Designing a minibinder against a DUF6980 domain protein

The target was a DUF6980 domain-containing protein from the Bacteroidota/Chlorobiota group, possibly just one domain of it. Its binding site was a largely helical surface with an adjoining loop, mixing aromatic, aliphatic and polar side chains.

Target sequence: MDFDRFKKLHDKYSASDWNNLEMSDFSEYTEAMQENKEFHDWAVKSNLEAAGFDYSNYCCITMANHIFLSYDDNGEIDHGNHDVIMHKWEDGTYGIPVQDGGGSVVKIKFCPWCGSNLKTDE

Starting binder, 66 residues in three helices: SEPRRLEKEIRDFLLEKEREHAADGSPVGKKKLSYTKIFLKRLPIVMEVFSVNQLIQFLKEIKKLL

Modelled complex:
């Protein structure tokens, strides 16, 4: 799937135009995001922009999206959400929650997706 | 949270339909099973790129299809 066709499908689905959902188009659209980082990043960026989330403060769009998903409806860290794999605290530290029931967090110094140094006091 | 509740609702619907169509065995049931498996496989990426309102409409459409 080329990028122009991908963007047209994304715009169609974003407008909630699901008329006569074609499973081949849907399957190719979703597969294109899994296979092409550029397509996925563009679609994620579009969703974050629509949500009003400021992704410019993050090292990459993948990190920004995981932090966006880590918040509850009140904008607070959702500690009860087992699907969250990244938290950022107010002091700028990042951590990966351990799903052992004990509330453990593995603090990280580098982004696991783009490799950027995650400065804690900047 | 509302997106977390919606994802659970979509996944629970899809899991119920997977069981239903796996038991059907007819050509229609096999087609719907194939579609249901695609939706289950792709749900995480769909959740990443659409808003709550868009996902509500997505759920309405897959309910018609399955």
């Amino acid at each position: 799937m080329d990028f122009d066709r991908f963007k047209k499908l994304h715009d169609k689905y974003s407008a909630s135009d699901w008329n006569n959902l074609e499973m081949s188009d849907f399957s190719e659209y979703t597969e294109a995001m899994q296979e092409n980082k550029e397509f996925h990043d563009w679609a994620v960026k579009s969703n974050l922009e629509a949500a009003g989330f400021d992704y410019s403060n993050y090292c990459c769009i993948t990190m920004a999206n995981h932090i966006f998903l880590s918040y509850d409806d009140n904008g607070e860290i959702d500690h009860g959400n087992h699907d969250v794999i990244m938290h950022k605290w107010e002091d700028g530290t990042y951590g990966i929650p351990v799903q052992d029931g004990g509330g453990s967090v593995v603090k990280i110094k580098f982004c696991p997706w783009c490799g950027s140094n995650l400065k804690t006091d900047e | 949270s509302e997106p977390r509740r919606l994802e659970k609702e979509i996944r629970d619907f899809l899991l119920e339909k997977e069981r239903e169509h796996a038991a059907d065995g007819s050509p229609v049931g096999k087609k719907k099973l194939s579609y249901t498996k695609i939706f289950l496989k792709r749900l995480p990426i769909v959740m990443e790129v659409f808003s709550v309102n868009q996902l509500i409409q997505f759920l309405k459409e897959i309910k018609k299809l399955l």

At the start, the binder's second and third helices lay against the target's Trp18, Leu21, Met23 and Phe26, reaching toward Tyr13 and Gln34. All structures and outcomes here were computed, and none came from an assay. Each round changed the parent, meaning the best design so far. Replaced residues are always the binder's, and the partners they touch are the target's.

Round 1. The replacements were R5N, R42D and F58S. Arg5 had no steady partner, Arg42 lay along Thr30, Glu31 and Gln34 with a salt bridge to Glu31, and Phe58 packed against Trp18 and Phe26. Predicted affinity fell sharply. Asn5 reached His82 and Ser58 hydrogen bonded to Ser16, but Ser58 lost Phe26 and Asp42 lost the salt bridge. Placing an acid near Glu31 and removing a ring from a hydrophobic patch could both have hurt.

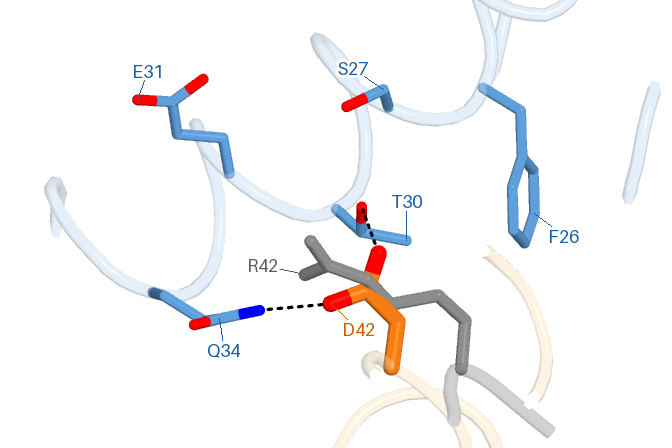
R42D beside Thr30, Glu31 and Gln34, with the old side chain gray, the new one orange and target residues blue. Dashes in these pictures mark polar contacts in a single prediction; some don't hold up in repeat predictions, and the text doesn't count them.

Round 2. P3R, L43V and F50W went in together. Pro3 and Leu43 had no lasting contacts, while Phe50, in the loop after helix 2, touched Tyr13, Ser14 and Tyr29. There was reason to expect stronger binding, and this became the parent. Trp50 packed among Tyr13, Trp18, Phe26 and Tyr29 and hydrogen bonded to Tyr29, Arg3 reached Leu69, and Val43 stayed uninvolved. The larger indole plausibly filled the aromatic pocket better, though its share of the gain was not isolated.

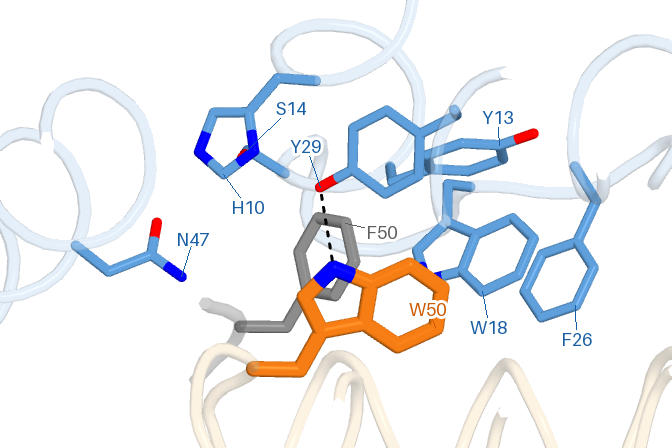
F50W among the target's Tyr13, Trp18, Phe26 and Tyr29.

Round 3. Q54E, E61K and L65A all altered helix 3. Gln54 hydrogen bonded to Asn47 and the Tyr13 backbone, Glu61 to the backbone of Asn20 and Leu21, and Leu65 rested on Leu21. Modelled target engagement was far below the parent's. Glu54 bonded to Ser14 instead, Lys61 switched to the Trp18 backbone, and Ala65 lost contact. The helix had probably given up too much of its polar anchoring and packing.

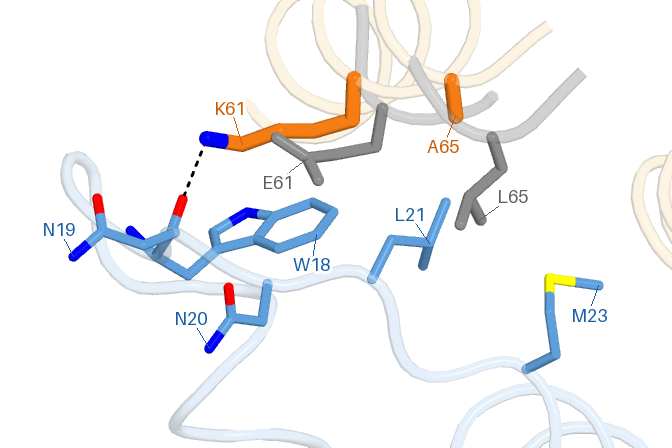
E61K and L65A near the target's Trp18, Asn20 and Leu21.

Round 4. This round combined Y35F, E48L and F58V. Tyr35 touched Met23, Glu48 hydrogen bonded to His40, and Phe58 sat against Trp18, Leu21 and Phe26. Introducing these greatly decreased predicted affinity, and no reliable binding pose emerged. Leucine cannot make the His40 bond and valine covers much less than phenylalanine, but without a pose those explanations remained guesses.

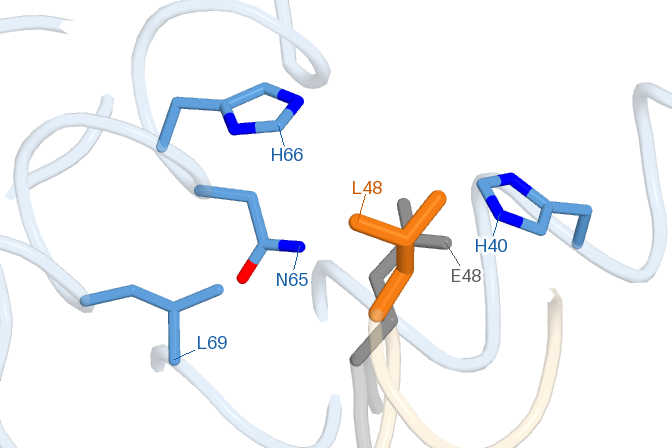
E48L near the target's His40, Asn65 and His66.

Round 5. The single replacement was E7N, in helix 1, where Glu7 lay close to the likewise negative Asp83. For this variant, binding was expected to be stronger, and it became the parent. Asn7 hydrogen bonded to Asp83, and the binder's Ser1 gained a bond to Asp78. The neutral amide most likely relieved a repulsion, helping helix 1 settle against this acidic loop.

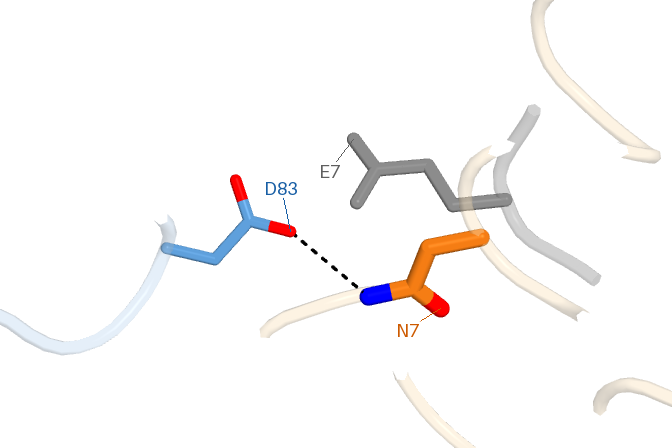
E7N beside the target's Asp83.

Round 6. The replacements were K41L, E48Q and E61D. Lys41 only grazed Gln34, Glu48 engaged His40, Asn65 and His66, and Glu61 lay against Trp18, Asn19 and Leu21. In the model, the binder appeared to bind less tightly. Leu41 had no steady partner, Gln48 kept only its backbone bond to Asn65, and Asp61 contacted just Trp18. Even conservative changes shed contacts, suggesting that charge at 48 or reach at 61 mattered.

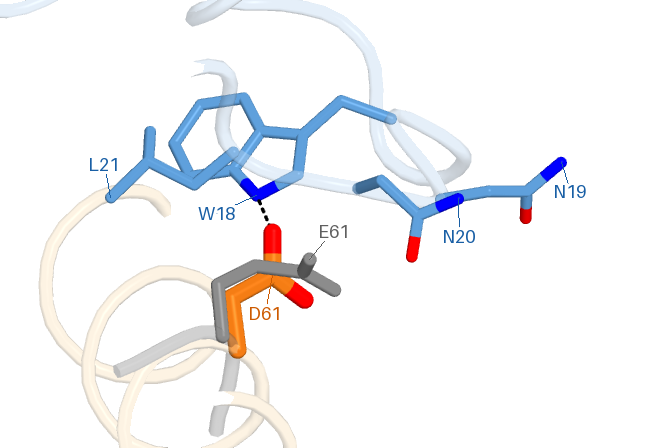
E61D beside the target's Trp18, Asn19 and Leu21.

Round 7. R11F replaced a helix 1 arginine that formed a salt bridge with Asp83. Predicted affinity afterward was greatly reduced, and the complex could not be modelled with confidence. A phenyl ring offers a carboxylate no charge or hydrogen bond donor, so this spot probably needed a polar, preferably positive, partner.

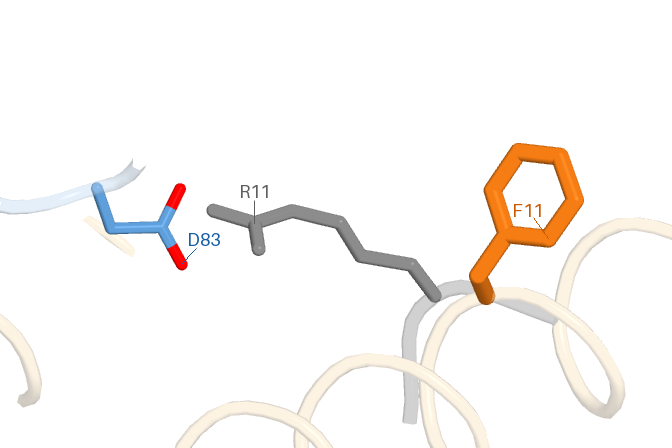
R11F near the target's Asp83, with the variant laid onto the parent's pose.

Round 8. R3H, R11K and F39M were combined. Arg3 packed against Leu69, Arg11 paired with Asp83, and Phe39 covered Leu21, Met23 and Phe26. The calculations gave reason to expect weaker binding. His3 only brushed Leu69, Lys11 had no steady partner, and the binder's Ser1 and Asn7 lost their hydrogen bonds. Met39 kept the same neighbors, so the contacts pointed toward a loosened helix 1, without showing which replacement caused it.

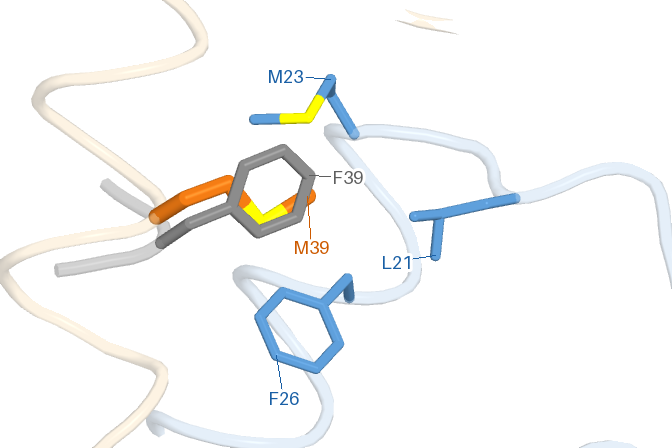
F39M against the target's Leu21, Met23 and Phe26.

Round 9. R42I was made alone. Arg42, in helix 2, packed against Phe26, Thr30 and Glu31, hydrogen bonded to Thr30 and Gln34, and paired its charge with Glu31. The computed effect on engagement was a large drop. Ile42 still touched Phe26 and Thr30 but made none of the polar interactions, and helix 1 lost bonds too. Packing alone apparently could not substitute for arginine's charged, hydrogen bonding tip.

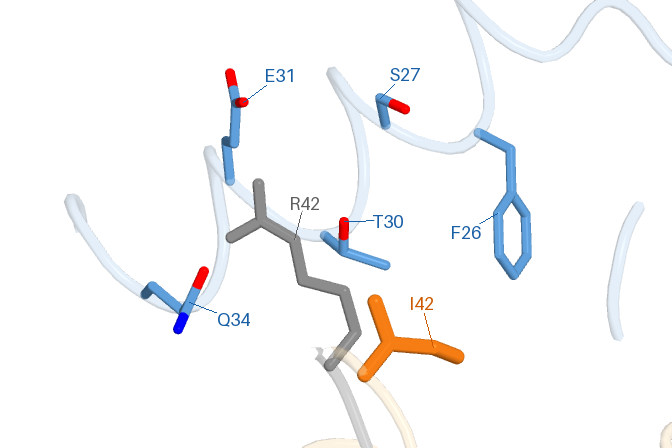
R42I near the target's Phe26, Thr30, Glu31 and Gln34.

Round 10. The replacements were R11K, H21N and V46I. Arg11 paired with Asp83, His21 had no regular target contact, and Val46 touched Phe26. Introducing them increased predicted affinity, and all three were carried into the new parent. Lys11 held the salt bridge here, unlike in round 8, Asn21 stayed off the interface, and Ile46 still met Phe26. Isoleucine's extra carbon may have tightened the packing, but the unchanged partners did not explain the gain.

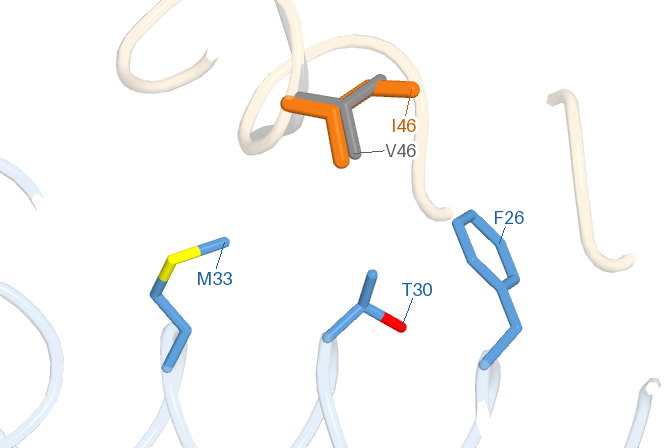
V46I near the target's Phe26, Thr30 and Met33.

Round 11. E2D, F39G and Q54E went in together. Glu2 made a backbone hydrogen bond to Asp73 despite their like charges, Phe39 covered Leu21, Met23 and Phe26, and Gln54 bonded to Tyr13, Ser14 and Asn47. Binding was expected to be much weaker than the parent's, and no dependable pose was found. Glycine removes the ring and tends to destabilize helices, while glutamate lacks glutamine's donor group, so either could have been responsible.

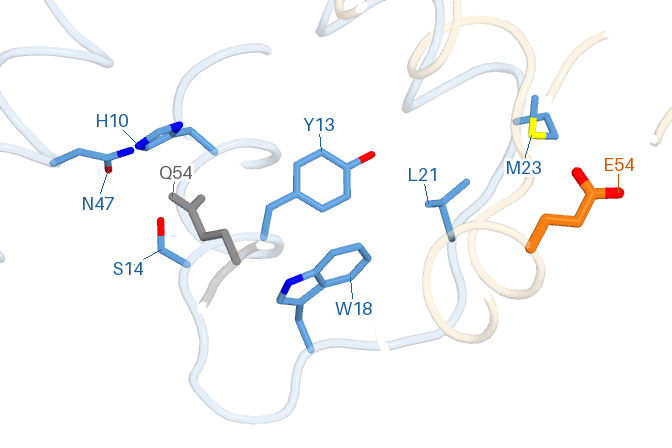
Q54E near the target's Tyr13, Ser14 and Asn47, with the variant laid onto the parent's pose.

Round 12. Q54I was made alone, replacing the glutamine that packed against Tyr13 and Ser14 and hydrogen bonded to both and to Asn47. With it, the modelled binder appeared to bind far less tightly. Ile54 kept the packing but none of the bonds, and the binder's Trp50 and Phe58 both lost Trp18. The amide therefore seemed to help position the neighboring aromatic residues, consistent with both variants containing Q54E.

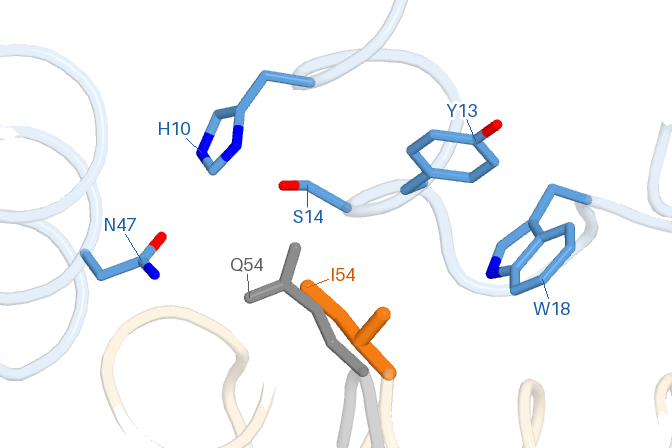
Q54I near the target's Tyr13, Ser14, Trp18 and Asn47.

Round 13. L65I changed a residue near the end of helix 3 that rested on Leu21. Predicted affinity was essentially unchanged, and the parent kept its leucine. Ile65 made the same contact. This edge position probably needed only enough hydrophobic bulk to reach Leu21, which alanine had lacked in round 3.

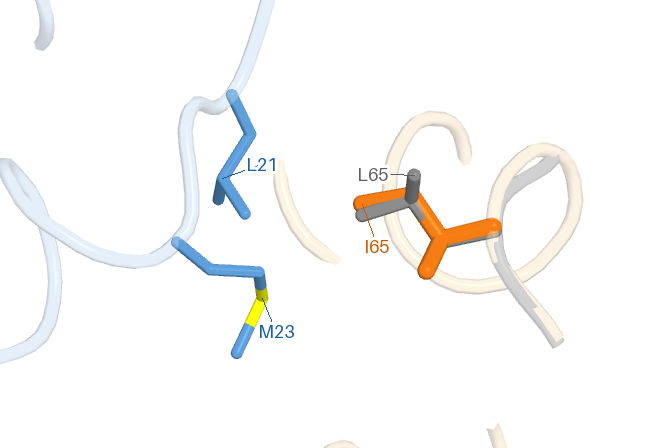
L65I beside the target's Leu21 and Met23.

Round 14. W50M replaced the tryptophan that sat among Tyr13, Trp18, Phe26 and Tyr29 and hydrogen bonded to Tyr29. There was reason to expect much weaker binding. Met50 made only a glancing contact with Phe26, and the binder's N-terminal residues lost contacts as well. A slim, flexible chain apparently could not fill a pocket suited to a broad ring, which supported a role for F50W in round 2.

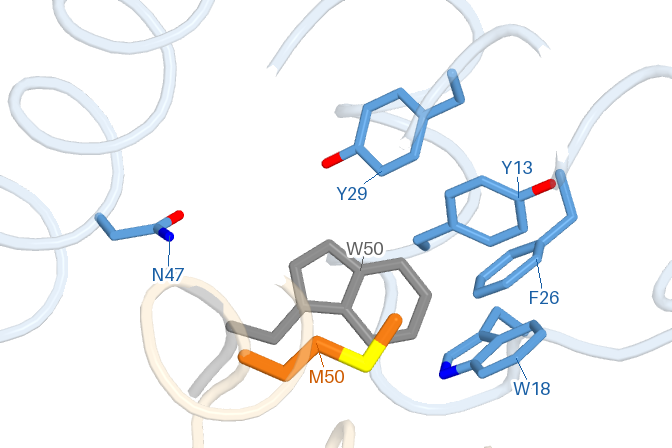
W50M among the target's Tyr13, Trp18, Phe26 and Tyr29.

Round 15. The replacements were Y35D, I46P and E61K. Tyr35 touched Met23, Ile46 touched Phe26, and Glu61 bonded to the backbone of Asn20 and Leu21. Computed engagement fell far below the parent's. Asp35 still met Met23, but Pro46 traded Phe26 for Thr30, Lys61 contacted only Trp18, and the binder's Lys11 lost its salt bridge. Proline may have distorted helix 2, and lysine cannot accept hydrogen bonds from backbone amides as glutamate can.

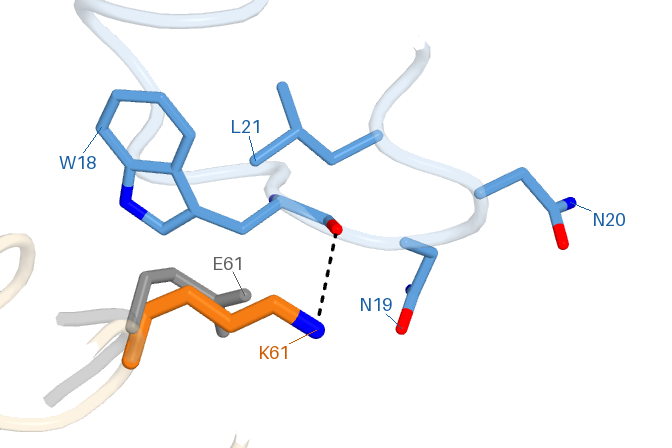
E61K beside the target's Trp18, Asn20 and Leu21.

Round 16. Y35D, I38Y and E48R all altered helix 2. Tyr35 and Ile38 packed against Met23, while Glu48 engaged His40, Asn65 and His66. Introducing these decreased predicted affinity. Asp35 and Tyr38 both kept Met23, and Tyr38 added a hydrogen bond to Ser27. However, Arg48 lost both histidines and the binder's Lys11 lost Asp83. As in round 6, this suggested a preference for glutamate at 48, although that position was never changed alone.

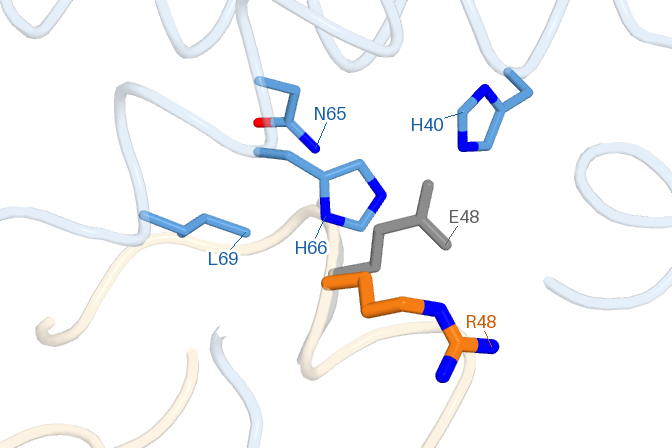
E48R near the target's His40, Asn65 and His66.

Round 17. R42Y replaced the arginine that, in this parent, packed against Phe26, Thr30 and Glu31 and hydrogen bonded to Thr30 and Gln34. For this variant, binding was expected to be far weaker, and no convincing pose formed. A rigid ring with one hydroxyl probably could not mimic arginine's flexible reach and multiple donors, which aspartate and isoleucine had also lacked.

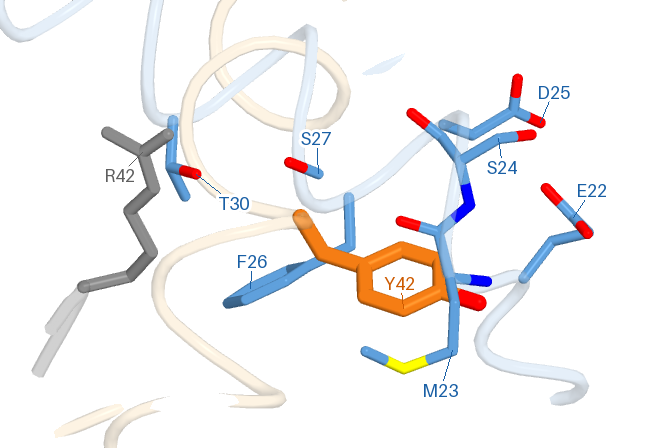
R42Y near the target's Phe26, Ser27 and Thr30, with the variant laid onto the parent's pose.

Round 18. R4F, I45V and W50Y were combined. Arg4 formed a salt bridge with Asp78 and bonded to the Gly80 backbone, Ile45 packed against Thr30 and Met33, and Trp50 occupied the aromatic pocket. In the prediction, the binder appeared to bind much less tightly, with no trustworthy pose. Losing a charge pair while shrinking two packing residues was a plausible cause, but the effects could not be separated.

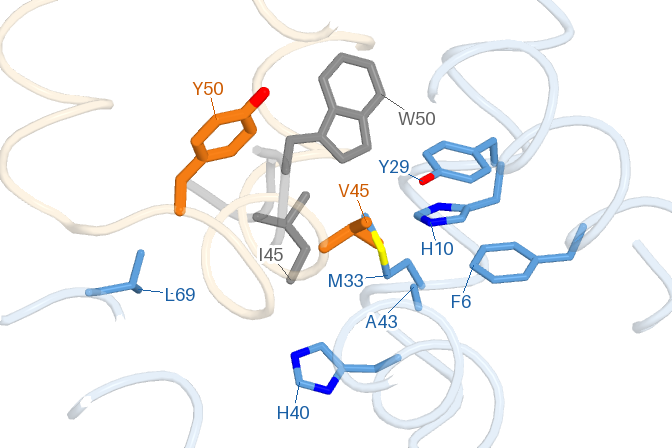
W50Y and I45V near the target's Tyr29, Met33 and His40, with the variant laid onto the parent's pose.

The best design came from round 10 and carried P3R, E7N, R11K, H21N, L43V, V46I and F50W. It was predicted to bind far better than the start, with a confidently modelled interface.

Final sequence: SERRRLNKEIKDFLLEKERENAADGSPVGKKKLSYTKIFLKRVPIIMEVWSVNQLIQFLKEIKKLL

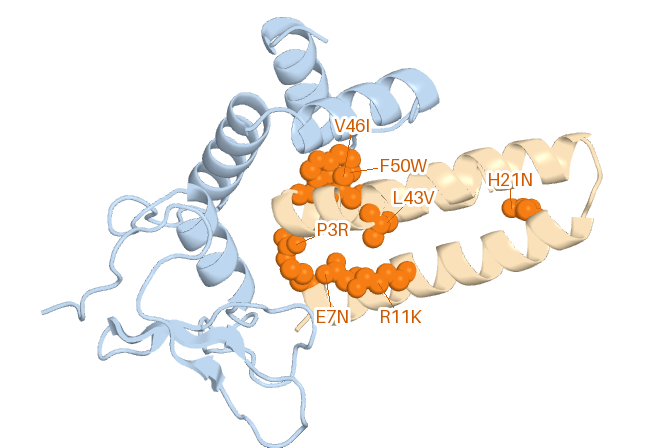
The final complex, with the target pale blue, the binder pale orange and side chains that differ from the start as orange spheres.

The predictions favored a hydrophobic center held in place by specific polar contacts. The binder's Trp50 filled the pocket formed by the target's Tyr13, Trp18, Phe26 and Tyr29, while its Phe39, Ile46 and Phe58 shared Phe26 and the surrounding patch. Position 65 took leucine or isoleucine equally well. Around that center, the strongest evidence supported Arg42, facing the target's Thr30, Glu31 and Gln34, and Gln54, facing its Tyr13, Ser14 and Asn47. Glutamate also looked preferable at binder positions 48 and 61, though only from combined replacements.

Along helix 1, facing the target's acidic Asp78 and Asp83, the predictions favored a neutral amide at 7 and positive side chains at 11 and, less certainly, 4. They argued against an acid at 7, hydrophobic replacements at 11, 42 or 54, and shrinking the central aromatics. Glycine or proline within helix 2 also looked risky, though neither was tested alone.